# A minibinder for a Weeksellaceae GLPGLI family protein

The target is a GLPGLI family protein from Weeksellaceae: MKNKLLFTLLFSCSLLFAQEKVVVEYEFRNEFDLSNVTDPKKVEIYKNSNDKKQYYELITTNEESIYKKIERIDNSQSQSKMSISFGGVGNDFYKNFKDKISLTFMDYNGTKLIIKDSLKIQPWIIQKDKSTILGYEVKKATYKEKDSTYEAWFAPKLNIKNGPIEYAGLPGLILRLEILSGGKMSVKRIYQATNITLDTKSKIEKPTKGKIVSQKEFEDIIEKENKKYEEFENNKVETKID

Starting binder: KKKKFHMGFLALAKKMVELIKELKKNDDDDDDDDEEELELLELKIQLEEFYNSFSDKFRKKYEDAYEEVMDRFDRFAR

Backbone model:
Amino acid sequence: MKNKLLFTLLFSCSLLFAQEKVVVEYEFRNEFDLSNVTDPKKVEIYKNSNDKKQYYELITTNEESIYKKIERIDNSQSQSKMSISFGGVGNDFYKNFKDKISLTFMDYNGTKLIIKDSLKIQPWIIQKDKSTILGYEVKKATYKEKDSTYEAWFAPKLNIKNGPIEYAGLPGLILRLEILSGGKMSVKRIYQATNITLDTKSKIEKPTKGKIVSQKEFEDIIEKENKKYEEFENNKVETKID
Amino acid sequence: KKKKFHMGFLALAKKMVELIKELKKNDDDDDDDDEEELELLELKIQLEEFYNSFSDKFRKKYEDAYEEVMDRFDRFAR
């Protein structure tokens, strides 16, 4: 009698320690608007650029997540020559919903930085539009910020209020995100979920290597660089030799 | 030969303008122009992402420089 009750309690406690994580693979691409490009050579070059893809992985629970690049073979090796990537390209992103913090991990000019900020939830407006992604019913949500339009499609049956990079706060997992930057010759950034798995073995590891800075401290670094650059350009003009 | 880009925002913005000017001068059918134009597209994406990573206050400080570069790119790309 007591051995059966103790076994039941131990079995129940074991289930409480087994936490499922959702692992989402996102495909990312840029999409330049070609409608006003008249030169056929430029249309070809820009079309090839639009076809280049990058791959990312989100490992998430409702308490925390890590978003990072997946290395895959592609033909866009020339784009890897750029040493700065912000936002949806190149940077790892950690979210903690319990502590309400975010961490952006970057290699900035050869220095590893961890930009610590408060966790932000976007001002989504849920629309009536519906679709299907990976067999899940998805609903549309949008918002505008400055000149950009944000469009997300989230799956309510995937009860994880999360998404790629900093995007979160919808009542379901974001399976597609479109970011249309405003201005002239706009670029649409598209994140599309291509695979979703449930896993208890994956770990959400918060990277710890790097100098922790606030957003303001990061911007102070940038401003210092800009002032040095301006001083260099002024001296270059003042010391010009025929 | 691979080109190195400066990592500061103003340096990156100026590099983009210089590349636009270089591409305008080379109106011959040269395959090297295609590679340089791909570099220009990468610069546009990077500069836009860099600018969008700024807080509202900091973004306003560089708004005129950013808009000038993007206007030049738009005219070049048409």

All structures and binding outcomes here are computer predictions, not laboratory measurements.

## The second and third helices

Design 1 changes binder phenylalanine 50 to arginine and phenylalanine 76 to valine. Phe50 rests against the target's Phe86 and Ile222, while Phe76 hydrogen-bonds through its backbone to target Lys42. Think of this pair as a predicted downgrade from the parent, meaning the best design so far. The binder shifts, Arg50 meets target Tyr108, and Val76 keeps the backbone bond. A charge probably suits the greasy surroundings of position 50 poorly.

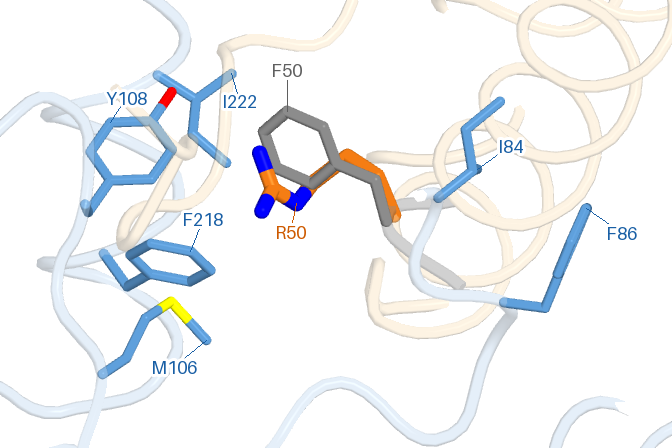
Phenylalanine 50 (gray) to arginine (orange), with target residues including Phe86, Tyr108 and Ile222 in blue. In every panel, a dashed line is a polar contact in that particular model; the description keeps to bonds found in a majority of the models.

Design 2 changes serine 53 to lysine and alanine 77 to tryptophan. Ser53's backbone bonds to target Gln215, and Ala77 touches target Tyr46 and Met185. The prediction classes this mutant as affinity-reducing. Lys53 loses that bond. Trp77 also reaches target Lys42 and Ile45, possibly crowding binder Glu37, which loses its links to target Lys42 and Tyr46.

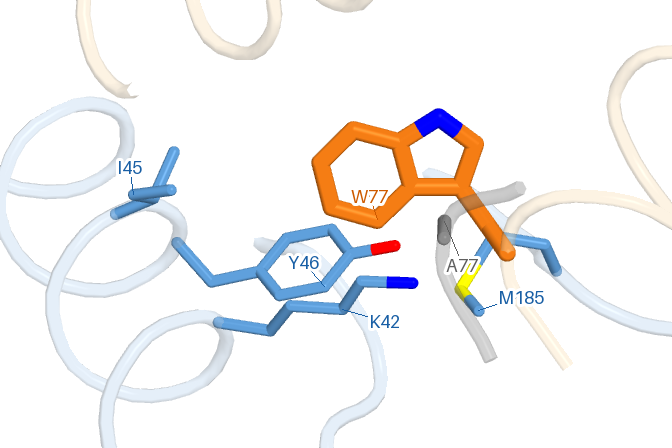
Alanine 77 to tryptophan, with target Lys42, Ile45, Tyr46 and Met185.

## The N-terminal strand and loop

Design 3 changes glycine 8 to proline and glutamate 39 to isoleucine. Gly8, in the loop, grazes target Tyr108, Glu225 and Asn226; Glu39, in the second helix, has no consistent partner. The bottom line is improved predicted binding, so this becomes the parent. Pro8 settles against target Glu225 and Tyr229, Ile39 only brushes target Ser80, and binder Phe5 gains backbone bonds to target Ser83 and Ser85. Proline may stiffen the loop and help align the neighboring strand.

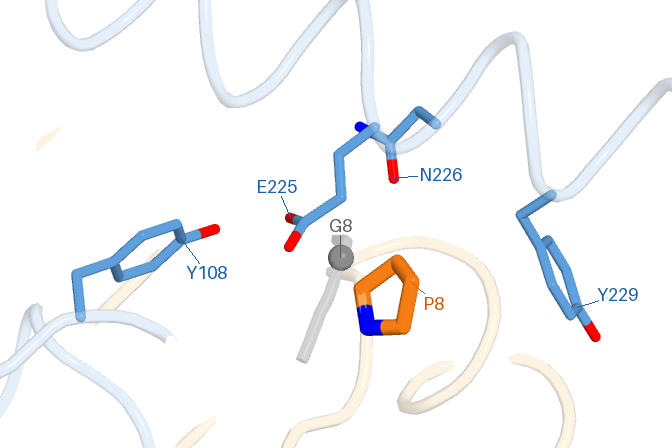
Glycine 8 to proline, with target Tyr108, Glu225, Asn226 and Tyr229.

Design 4 changes histidine 6 to tyrosine and leucine 41 to alanine. His6 touches target Tyr108 and Asn109 and hydrogen-bonds to Glu225; Leu41 lies against target Phe32 and Tyr46. Carrying both, the modelled complex appears far less stable than the parent's. The binder moves and Phe5 loses its strand pairing. Tyr6 makes only a backbone bond to target Asn226, and Ala41 retains just Phe32. Either the lost polar anchor or the reduced hydrophobic cover could be responsible.

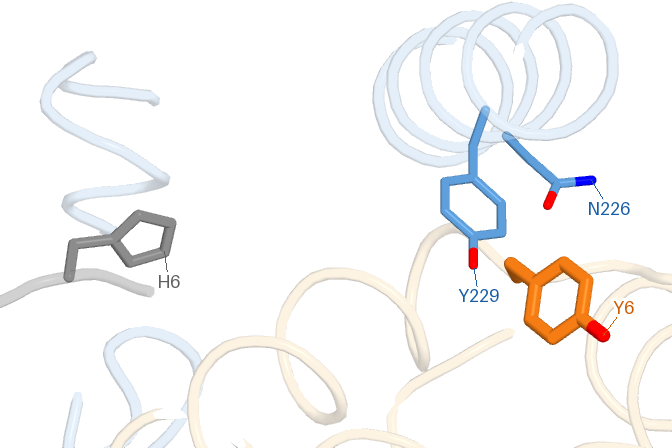
Histidine 6 to tyrosine, with the old binder overlaid on the new pose beside target Asn226 and Tyr229.

Design 5 changes lysine 4 to histidine and leucine 12 to methionine. Lys4 skims target Ser83, and Leu12, in the first helix, touches target Phe86. Following these changes, the target is expected to be bound better, making this the new parent. Met12 keeps the same partner, while His4 hydrogen-bonds to target Ser85 and Gly87 and contacts Phe86 and Val89. Binder Lys1 and Lys3 gain backbone bonds as the strand pairing rearranges, perhaps steadied by histidine's compact polar ring.

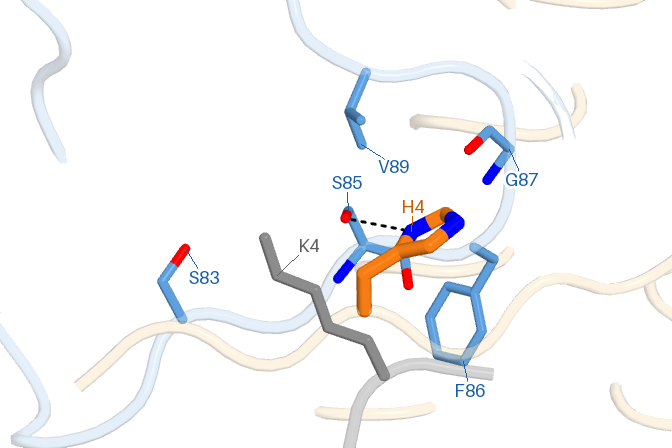
Lysine 4 to histidine, with target Ser83, Ser85, Phe86, Gly87 and Val89.

## The second helix and the strand

Design 6 changes phenylalanine 9 to isoleucine and glutamine 46 to arginine. Phe9's backbone bonds to target Asn226, and Gln46 hydrogen-bonds to the backbone of target Ile84 and Phe86. Introducing the pair sharply lowers predicted affinity. Ile9 keeps its bond, but Arg46 merely leans on Phe86, and some strand pairing disappears. Arginine probably cannot replace an amide that both donates and accepts hydrogen bonds.

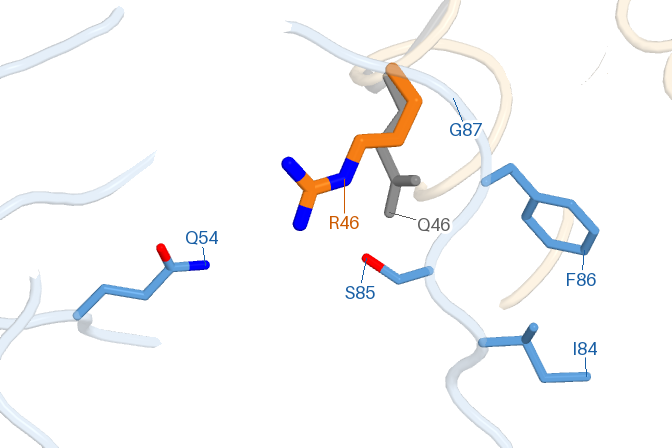
Glutamine 46 to arginine, with target Ile84, Ser85 and Phe86.

Design 7 changes lysine 1 to methionine and aspartate 28 to lysine. Lys1 pairs with the backbone of target Lys81 and Ser83; Asp28, in a loop, makes no lasting contact. Think of these as neutral for predicted binding, so the parent stays. Met1 pairs identically, presumably because the side chain is not involved, and Lys28 remains free.

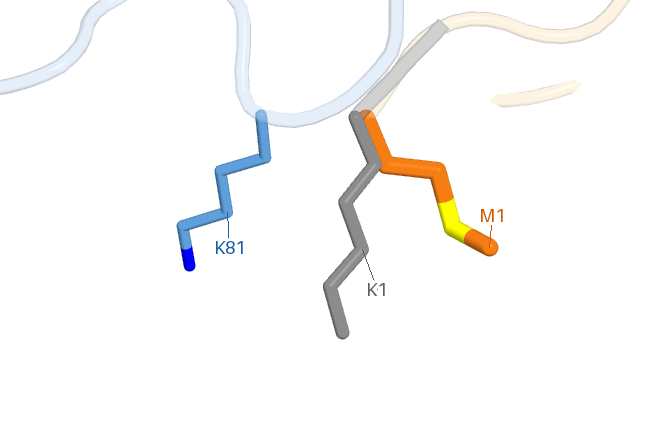
Lysine 1 to methionine, beside target Lys81.

Design 8 changes lysine 3 to isoleucine and isoleucine 45 to leucine. Lys3 pairs with target Ser83 and Ser85, while Ile45 nestles against target Asn30, Phe32 and Val187. The computed classification is affinity-neutral. Both positions keep those partners; Ile3 adds contact with target Met82, and Leu45 a backbone bond to target Arg189. Leucine apparently supplies equivalent hydrophobic bulk.

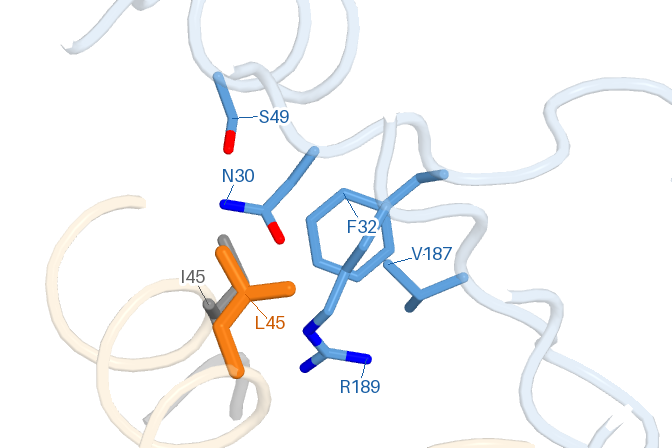
Isoleucine 45 to leucine, with target Asn30, Phe32, Val187 and Arg189.

## Charged patches around the interface

Design 9 changes lysine 2 to histidine and phenylalanine 58 to leucine. Lys2 forms a salt bridge with target Glu71 but sits near target Lys69; Phe58 covers target Glu219, Ile222 and Glu223. The bottom line is that predicted binding is unaffected. Leu58 covers the same residues, suggesting a ring is unnecessary. His2 bonds to target Ser83 and Ser85, perhaps offsetting contacts that binder His4 loses.

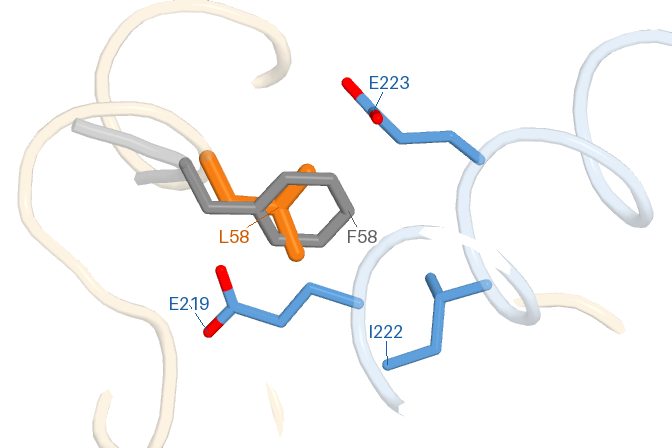
Phenylalanine 58 to leucine, with target Glu219, Ile222 and Glu223.

Design 10 changes glutamate 49 to glutamine and lysine 57 to arginine. Glu49 forms a salt bridge with target Arg189, while Lys57 has no regular partner. With these changes, the modelled complex appears as stable as the parent's. Gln49 touches target Val89 instead, and Arg57 stays unengaged. The bridge seems dispensable.

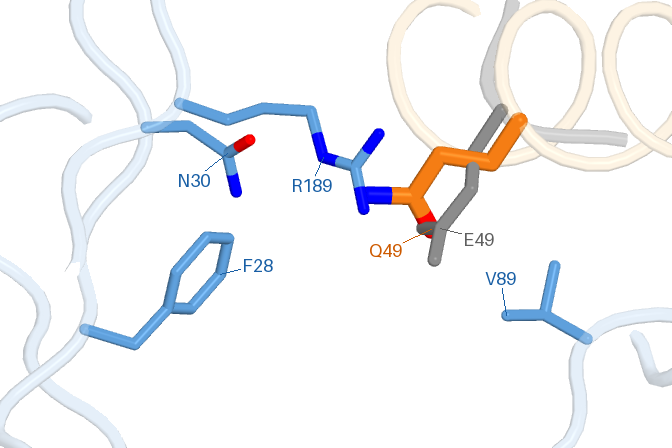
Glutamate 49 to glutamine, with target Val89 and Arg189.

Design 11 changes glutamate 37 to valine and aspartate 56 to lysine. Glu37 bridges to target Lys42, bonds to Tyr46 and touches Ile45; Asp56 bridges to target Lys146. Afterward, the target is predicted to be bound as well as by the parent. Val37 keeps only target Ile45, and Lys56 finds no steady partner. These bridges may be worth little in competition with water.

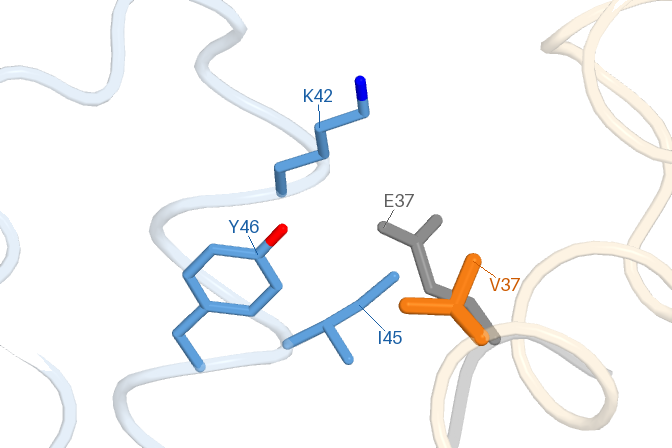
Glutamate 37 to valine, with target Lys42, Ile45 and Tyr46.

Design 12 changes lysine 1 to phenylalanine and isoleucine 39 to phenylalanine. Lys1 pairs with the target strand, and Ile39 lightly brushes target Ile84 and Phe86. Introducing both rings leaves computed affinity where it is. Phe1 preserves the pairing, and Phe39 makes fuller contact with both its neighbors. The contacts do not explain why this brings no gain.

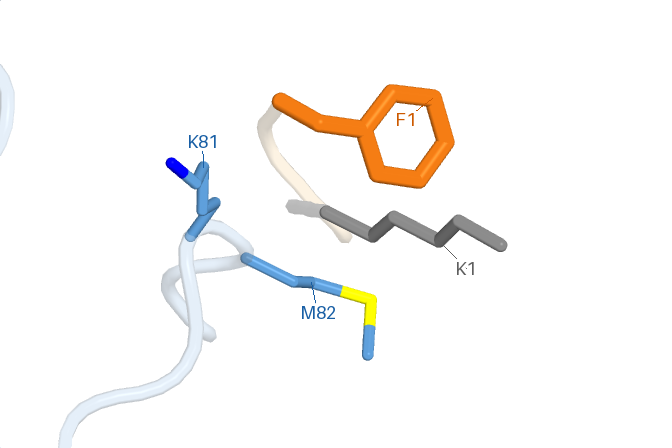
Lysine 1 to phenylalanine, beside target Lys81 and Met82.

Design 13 changes lysine 1 to glutamate and lysine 14 to arginine. Lys1 pairs with target Lys81 and Ser83; Lys14 bridges to target Glu233, close to Lys236. Think of this as neutral for predicted binding. Glu1 pairs only with Ser83, while Arg14 keeps the bridge and hydrogen-bonds to target Tyr229. The small loss and gain may cancel.

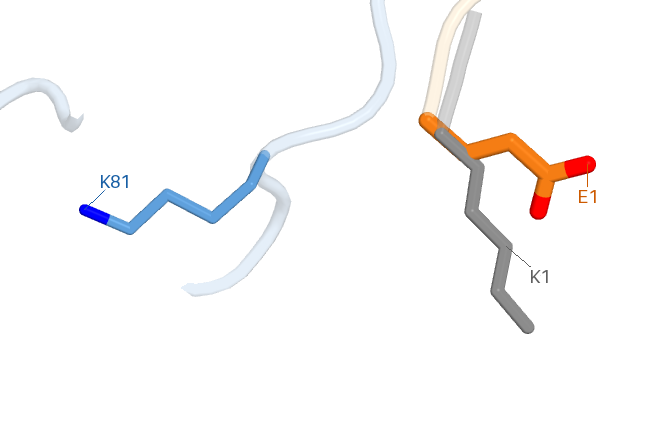
Lysine 1 to glutamate, beside target Lys81.

## The helix faces and the loop

Design 14 changes isoleucine 39 to valine and glutamate 48 to lysine. Ile39 skims target Ile84 and Phe86; Glu48 hydrogen-bonds to target Ser181 and the backbone of Val187. This mutant is predicted to be strongly affinity-reducing. Val39 touches Ile84. Lys48 gains a salt bridge to target Asp147 but loses those hydrogen bonds, and strand pairing weakens. Lysine's inability to accept hydrogen bonds through its side chain is a plausible cause, though valine may contribute.

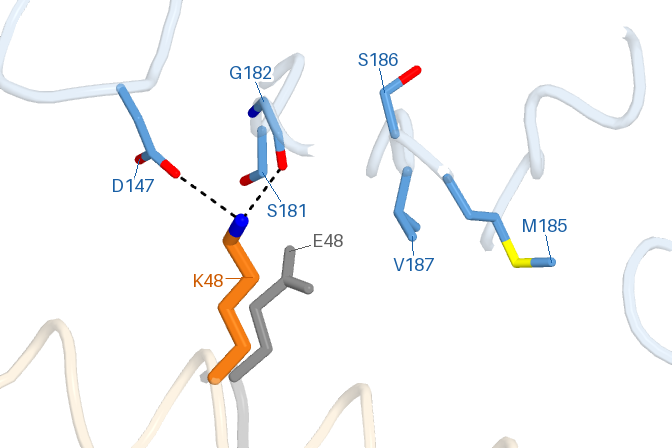
Glutamate 48 to lysine, with target Asp147, Ser181 and Val187.

Design 15 changes proline 8 to arginine and alanine 11 to phenylalanine. Both old residues touch target Tyr229, and Pro8 also meets Glu225. The bottom line is much poorer predicted binding. The replacements keep those partners, yet binder Lys1 and Lys3 lose backbone bonds. Local contacts do not explain this; a looser loop or extra bulk might displace the strand.

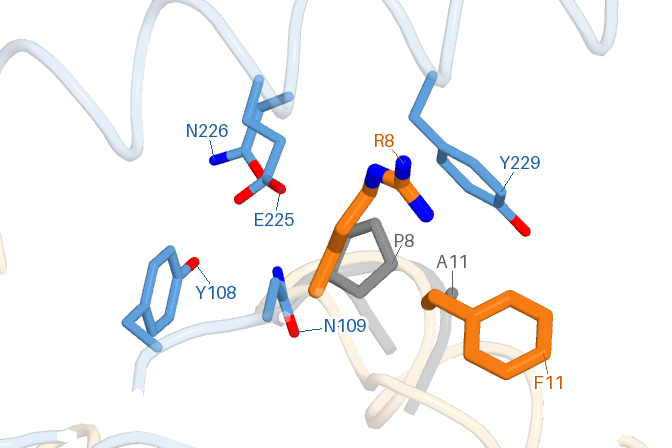
Proline 8 to arginine and alanine 11 to phenylalanine, with target Glu225, Asn226 and Tyr229.

Design 16 changes leucine 41 to tyrosine and phenylalanine 50 to tyrosine. Leu41 touches target Phe32 and Tyr46, while Phe50 sits among target Tyr108, Phe218 and Ile222. Carrying both tyrosines, the modelled complex appears far less stable than the parent's. Tyr41 adds target Ile45, Tyr50 trades its partners for target Gly88, and the strand loses some bonds. These hydrophobic sites probably accommodate extra size or a hydroxyl poorly.

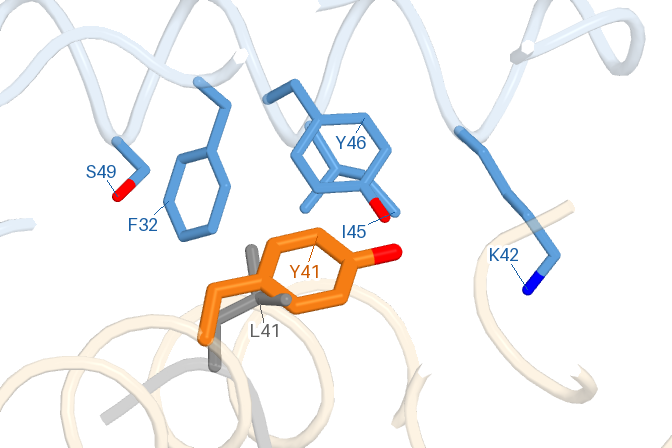
Leucine 41 to tyrosine, with target Phe32, Ile45 and Tyr46.

## The whole interface

Design 5 is the best overall, predicted to bind far better than the start. It carries lysine 4 to histidine, glycine 8 to proline, leucine 12 to methionine and glutamate 39 to isoleucine.

Its sequence: KKKHFHMPFLAMAKKMVELIKELKKNDDDDDDDDEEELILLELKIQLEEFYNSFSDKFRKKYEDAYEEVMDRFDRFAR

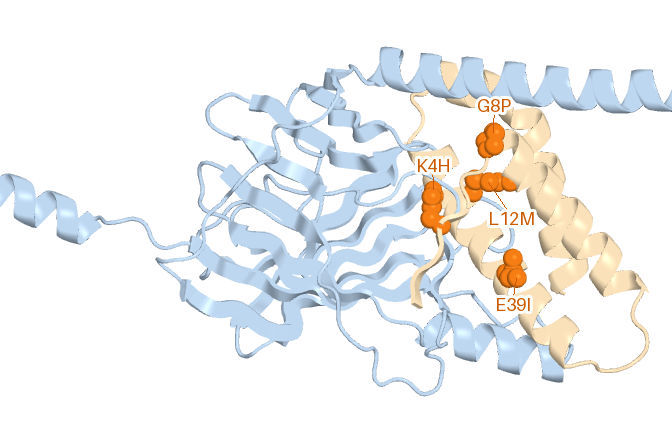
The final complex, with the target pale blue, the binder pale orange and side chains that differ from the start as orange spheres.

The predictions favor a binder whose N-terminal strand pairs with the target from Lys81 to Ser85; every large drop comes with some loss of that pairing. They favor compact hydrogen-bonding rings at binder positions 4 and 6, followed by rigid Pro8 and small Ala11 against target Tyr229.

In the second helix, they favor medium aliphatic side chains at 41 and 45 against target Phe32, and a nonpolar ring at 50 against target Ile222. The binder's Gln46 and Glu48 supply side chains that can hydrogen-bond to the target backbone. Because the changes come in pairs, each individual preference is an inference.

Binder positions 1 to 3 tolerate the substitutions tried, as do the salt-bridging positions 37, 49 and 56. The predictions argue against positive charge at 46, 48 or 50, against alanine or tyrosine at 41, against tyrosine at 6 or 50, and against large rings in place of alanine at 11 or 77.